Biochemist: The target is a Bacillus RNA 2',3'-cyclic phosphodiesterase, possibly just one domain of it: MSHHYFFAVPLPPRTKKVIKEKCDQLSNILPFHKWVHIEDYHITLAFLGGIELAKVEQAILEMSSPLQKLTPFSLSLHSFGTFGKPSQPRIFWVGIEKNQFLHQTRSIVFESCEKVGFQLETRPFSPHITVARKWRGTENFDSHLLKEAELSDNFIVDRVVLYQTHLDRIPKYEVIETITFNK

The starting binder is a 70-residue miniprotein: LILQYRGKNHYEAEEAVDDYSPKSTATLRRLRAYALRKALELEARGDDEAAYSRYAFTYNTADLILSARQ

A model of the two together, with the target as the first chain:
Amino acid sequence: MSHHYFFAVPLPPRTKKVIKEKCDQLSNILPFHKWVHIEDYHITLAFLGGIELAKVEQAILEMSSPLQKLTPFSLSLHSFGTFGKPSQPRIFWVGIEKNQFLHQTRSIVFESCEKVGFQLETRPFSPHITVARKWRGTENFDSHLLKEAELSDNFIVDRVVLYQTHLDRIPKYEVIETITFNK
Amino acid sequence: LILQYRGKNHYEAEEAVDDYSPKSTATLRRLRAYALRKALELEARGDDEAAYSRYAFTYNTADLILSARQ
């Protein structure tokens, strides 16, 4: 059975609600093809795709001790952004204010996966929460449409999860493993 | 069968799933078979890792969707 897997920072329910409420307002004026379900919001740390089960188990063993030594830390949401052609975005996302501890967390996960043989993509880490995909507006995307779209919230990161993707349901992500930081 | 590839991130993988999902099962089976054949040819040559990765990614994406339809 083929499934996609990825390591991520999960979001607390309150933060998901803050994002969802703003996305509901924006969906009235931003014709994206698909808006992400509230329960599927996350920050991806490492995308594995299809997996070899033994490699995933080895990666979890490698990352568990260093992650468990981390102290929980706060993240702050930043303004919306896009990936892809600016006039025809492919991805619409909520940004994360720069945070050295998030980058440290990602480095532990990424390096643990590569050490056990995963061949991950090498572009710089750009932390974000995807909220919509594929611009379908008849006019070009214009970021001035976001003038009332400020987000302000923060939350504690205290764990990393392994998600499994289920294409036959919504919400589509299931937590398979959890690695909790030191309190 | 899972083929290893390089150079795709999570949103690119999700986008490919969205692009392929409207295709018929018959179309996806043809795409999967074609991508596998091309990936194996390129692996045997060993001279174009980028092309190999593109076909391996295509194969894995089609296979993922077909598996979910079973």

Where do they meet?

Structural biologist: Mostly on the target's strands and loops. The binder's first helix lies against target Phe6, Phe47 and Ile91, with charged residues such as Lys34, Arg90 and Arg133 nearby. Its N-terminal loop runs past target Gly50 and Gln119, and its third helix meets target His4 and Leu167. All structures and binding changes here are computed, not measured. Each mutant is compared with the incumbent, the best design so far.

Biochemist: Is the E15Y mutant predicted to be a stronger binder?

Structural biologist: No, far weaker. Binder Glu15, in the first helix, rests against target Arg90 and forms a salt bridge with it. Tyrosine is bulkier and neutral, so losing that charge pair is a plausible cause, but the mutant's placement is too uncertain to say what the ring touches. Glu15 stays.

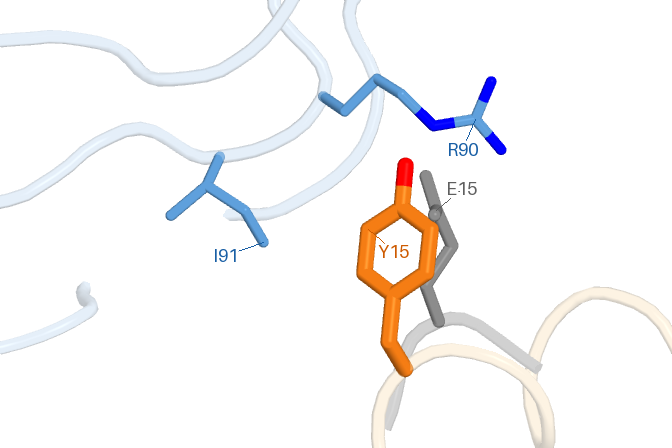
E15Y laid onto the earlier design's pose near target Arg90 and Ile91, with the old side chain gray, the new one orange and target residues blue. Only one of the repeated predictions is pictured each time, with dashes for its possible hydrogen bonds; the description keeps to bonds found in a majority of the models.

Biochemist: Following L64F, how does predicted binding compare with the incumbent's?

Structural biologist: It's better. In the third helix, binder Leu64 touches target Ser2, His3, His4 and Leu167. Phenylalanine keeps His4 and Leu167 and trades the others for Thr165. The broad nonpolar ring probably fits this patch more snugly, although binder Glu14 loses its salt bridge to target Arg133. This mutant becomes the incumbent.

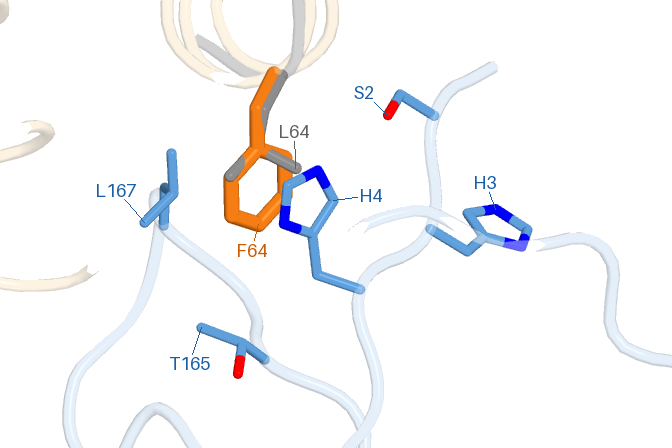
L64F with target Ser2, His3, His4, Thr165 and Leu167.

Biochemist: Tell me whether Y5F leaves modelled binding better or worse.

Structural biologist: Worse. Binder Tyr5, in the N-terminal loop, only grazes target Phe47, Gly49 and Gln119. Without the hydroxyl, the ring loses Gly49. Elsewhere, binder Ile2 picks up target Glu52, and binder Glu14 slips off target Arg133. These small shifts don't clearly explain the drop. Tyr5 stays.

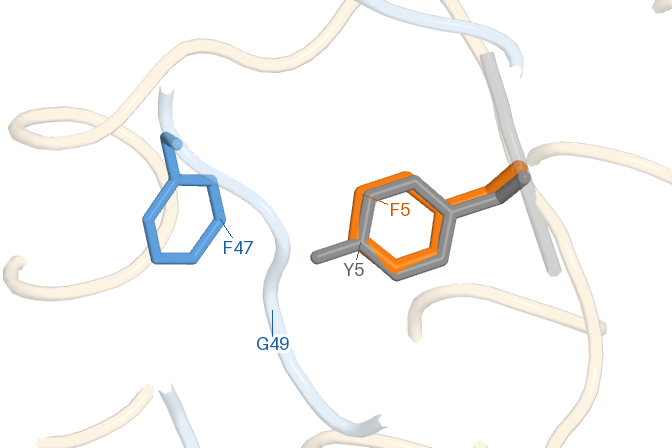
Y5F beside target Phe47 and Gly49.

Biochemist: Does F64Y make a stronger binder in the prediction?

Structural biologist: No, a weaker one. Tyrosine keeps target His4 and Leu167 but contacts His3 in place of Thr165. Binder Val17 also loses target Leu167, and binder Glu12 ends up near the like-charged target Glu121. I infer that the hydroxyl, which is costly to bury without a partner, unsettles the ring's fit. Phe64 remains.

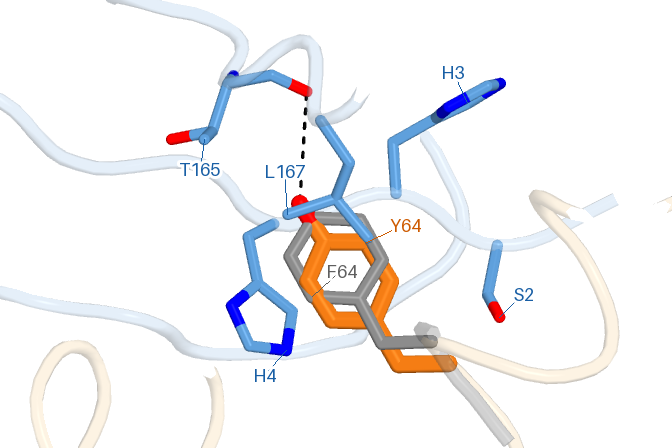
F64Y with target His3, His4, Thr165 and Leu167.

Biochemist: After Q70I, how does the binder's expected affinity compare?

Structural biologist: It's comparable. Gln70, the binder's last residue, just brushes target Met1, and isoleucine makes no lasting contact. A hydrophobic side chain presumably has little to offer at a chain end with nothing to settle against. The incumbent stands.

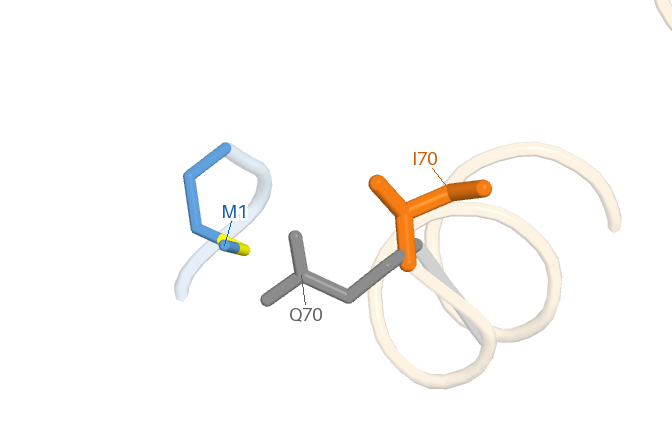
Q70I near target Met1.

Biochemist: And E14F: better or worse in the model?

Structural biologist: Far worse. Binder Glu14, in the first helix, lies against target Arg133, forms a salt bridge with Lys172 and hydrogen-bonds to Tyr173. Phenylalanine can supply neither polar interaction, and its bulk may crowd the site. That is inference, since the mutant can't be placed reliably. Glu14 is kept.

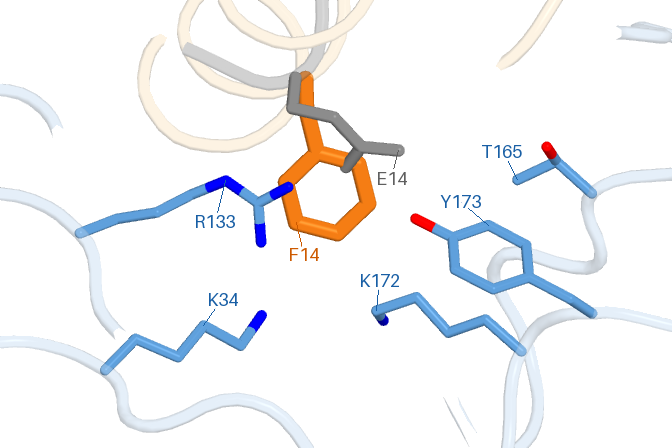
E14F among target Lys34, Arg133, Lys172 and Tyr173.

Biochemist: Is F64N expected to bind more strongly?

Structural biologist: No, much more weakly, and no trustworthy arrangement of the complex emerges. Asparagine is small and polar, and probably can't replace the ring's contact with target His4, Thr165 and Leu167. The predictions for leucine, tyrosine and asparagine together suggest that this position prefers a large, wholly nonpolar side chain. Phe64 stays.

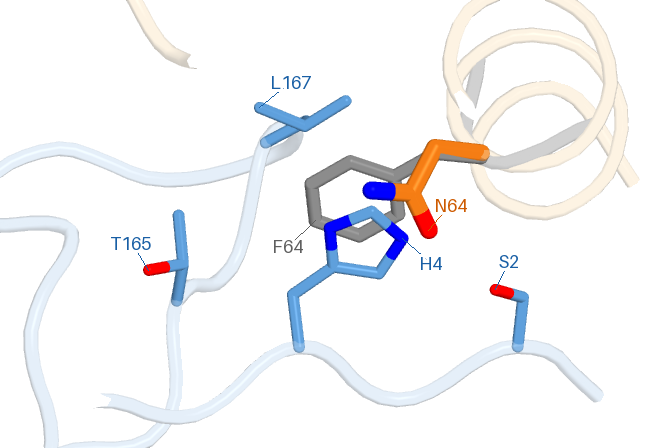
F64N laid onto the earlier design's pose, near target His4, Thr165 and Leu167.

Biochemist: Following D18Y, where does predicted binding stand against the incumbent?

Structural biologist: It's worse. Binder Asp18, further along the first helix, forms salt bridges with target Lys34 and Arg133. Tyrosine instead touches target His33 and Lys134, and hydrogen-bonds to His33. Binder Glu14 regains its bridge to Arg133, but the new contacts apparently don't make up for removing an acid from such basic surroundings. Asp18 is retained.

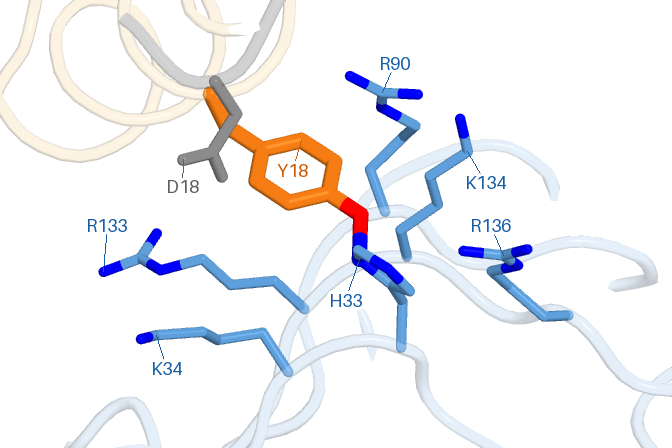
D18Y with target His33, Lys34, Arg133 and Lys134.

Biochemist: Tell me whether D63F helps or hurts computed binding.

Structural biologist: It hurts. Binder Asp63, in the third helix, only skims target Ser2, while phenylalanine sits against it. Binder Arg6 also gains a salt bridge to target Glu114, and binder Glu12 approaches target Glu121. The contacts give no clear reason for the loss, though a serine offers a large ring little hydrophobic surface. Asp63 stays.

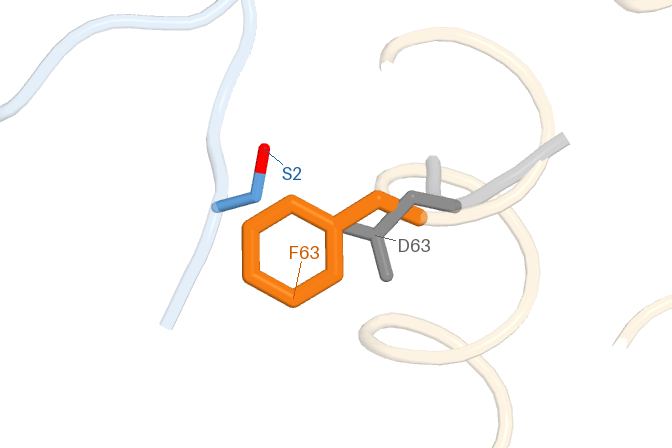
D63F beside target Ser2.

Biochemist: Is the Y11D mutant a stronger binder, as predicted?

Structural biologist: Yes, it's predicted to be stronger. Binder Tyr11, in the first helix, leans on target Phe83 and Ile91. Aspartate gives up Phe83, keeps Ile91 and forms hydrogen bonds with target His128 and Thr130. Binder Glu15 now reaches Ile91 too. The short carboxylate seems to satisfy polar groups that the ring leaves unused. The new incumbent carries both Asp11 and Phe64.

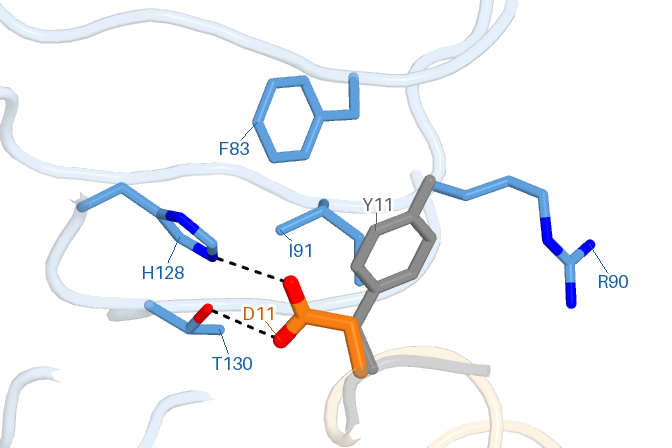
Y11D with target Phe83, Ile91, His128 and Thr130.

Biochemist: With D11L, how does modelled binding compare?

Structural biologist: It's worse. Leucine touches target Phe83 and Ile91, much as tyrosine does, but can't hydrogen-bond to His128 or Thr130. Binder Glu15 also loses its contact with Ile91. At this position, the polar bonds appear to be worth more than hydrophobic contact. Asp11 stays.

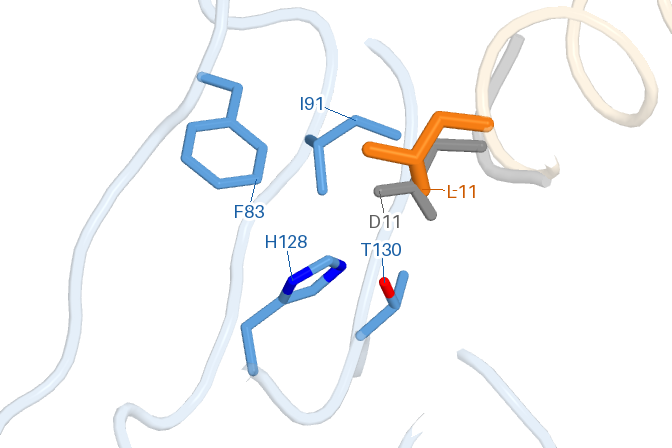
D11L among target Phe83, Ile91, His128 and Thr130.

Biochemist: Does N9S leave predicted binding better or worse?

Structural biologist: Neither; it looks about equal. Binder Asn9, just before the first helix, rests on target Glu121. The shorter serine makes only glancing contact with target Phe47, Glu121 and Arg123, so the asparagine's contact probably contributes little. The incumbent is unchanged.

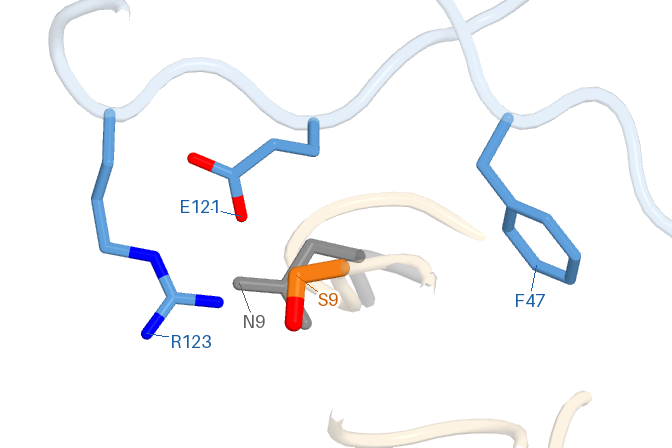
N9S near target Phe47, Glu121 and Arg123.

Biochemist: Is N60G predicted to bind more tightly?

Structural biologist: No, about as well. Binder position 60, in the third helix, is only faintly in touch with target His4, whether it holds asparagine or glycine. Glycine tends to destabilize helices, but no cost shows in the modelled binding. Asn60 is kept.

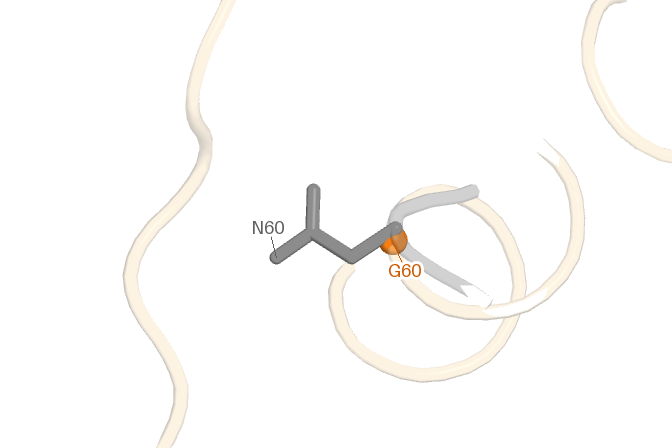
N60G, with no target residue close enough to be drawn.

Biochemist: Following L1V, how does expected binding compare with the incumbent's?

Structural biologist: It's much the same. Neither leucine nor valine at the binder's N-terminus makes sustained contact with the target. Binder His10 loses its hydrogen bonds to target His42 and Tyr173 without an evident penalty, which cautions against reading much into distant shifts. Leu1 stays.

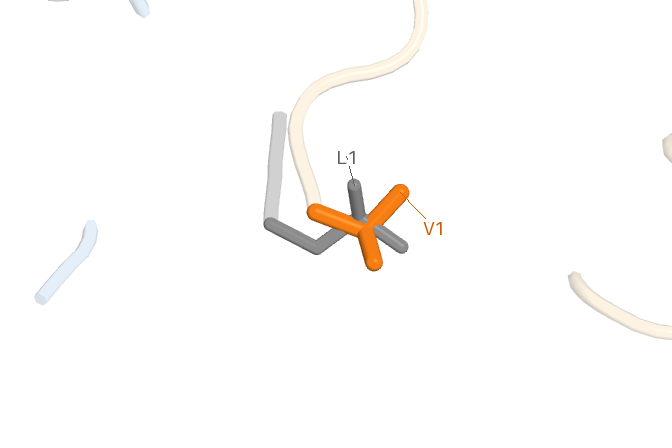
L1V, with no target residue near enough to appear.

Biochemist: Tell me whether D11S comes out better or worse for predicted binding.

Structural biologist: Worse. Serine still touches target Ile91, but the hydrogen bonds to His128 and Thr130 disappear. Binder His10 also loses its bonds to target His42 and Tyr173, though it does so in L1V too. Being small and polar seems insufficient here; aspartate's reach, its charge or both probably matter. Asp11 remains.

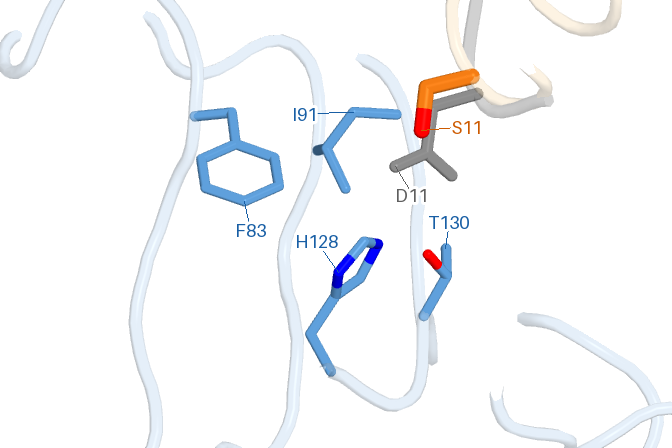
D11S with target Phe83, Ile91, His128 and Thr130.

Biochemist: Is Y5W a stronger binder in the model?

Structural biologist: No, it binds about as well. Tryptophan makes fuller contact with target Phe47 and Gly49 than binder Tyr5 does, yet brings no predicted gain. Both residues reach Gly49 and carry a polar group, unlike phenylalanine, but whether either feature matters is unclear. Tyr5 stays.

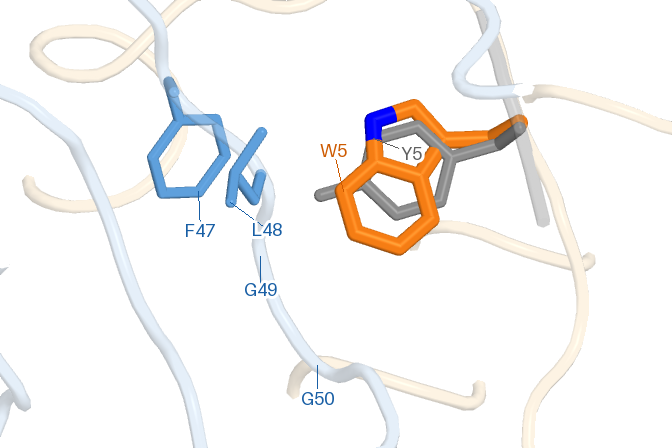
Y5W beside target Phe47, Leu48, Gly49 and Gly50.

Biochemist: After Q4E, how does computed binding compare?

Structural biologist: It's comparable. In the N-terminal loop, binder Gln4 brushes target Lys55, Gly117 and Gln119. Glutamate brushes Phe118 and Gln119, forming no salt bridge with Lys55. Binder Arg6 and Gly7 gain backbone hydrogen bonds with target Gln119 and Leu120, while binder Asn9, His10 and Asp18 lose some contact. The changes may simply offset each other, and the swap isn't kept.

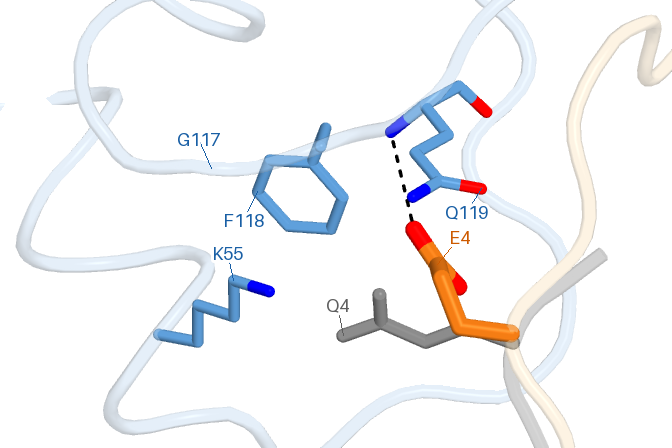
Q4E near target Lys55, Gly117, Phe118 and Gln119.

Biochemist: Which design comes out best overall?

Structural biologist: The one carrying L64F and Y11D, which has a confidently modelled interface and is predicted to bind far better than the start: LILQYRGKNHDEAEEAVDDYSPKSTATLRRLRAYALRKALELEARGDDEAAYSRYAFTYNTADFILSARQ

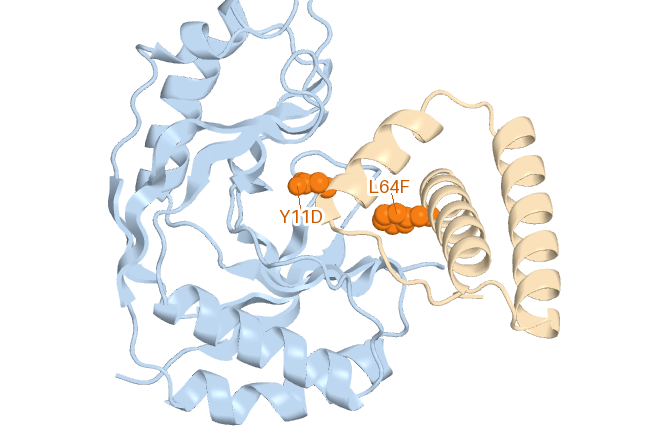
The final complex, with the target pale blue, the binder pale orange and the side chains changed by L64F and Y11D as orange spheres.

Biochemist: So what does this target want from a binder?

Structural biologist: The predictions favor an acidic face on the first helix, with each acid matched to target partners: Asp11 to His128 and Thr130, Glu14 to Lys172 and Tyr173, Glu15 to Arg90, and Asp18 to Lys34 and Arg133. In the third helix they favor a large nonpolar ring, Phe64, against target His4, Thr165 and Leu167.

Binder His10 also sits among target Phe6, Thr44 and Phe47, and binder Glu12 pairs with target Arg123, but no swap tests either one. Binder positions 1, 4, 9, 60 and 70 tolerate the swaps tried, without predicted gain.

The predictions argue against aromatics in place of the first helix's acids at 11, 14, 15 and 18, leucine or serine at 11, polar groups at 64, and phenylalanine at 5 or 63. Extra bulk alone earns little; they favor carboxylates facing the target's basic and hydrogen-bonding groups, and a nonpolar ring where it can rest against target Leu167.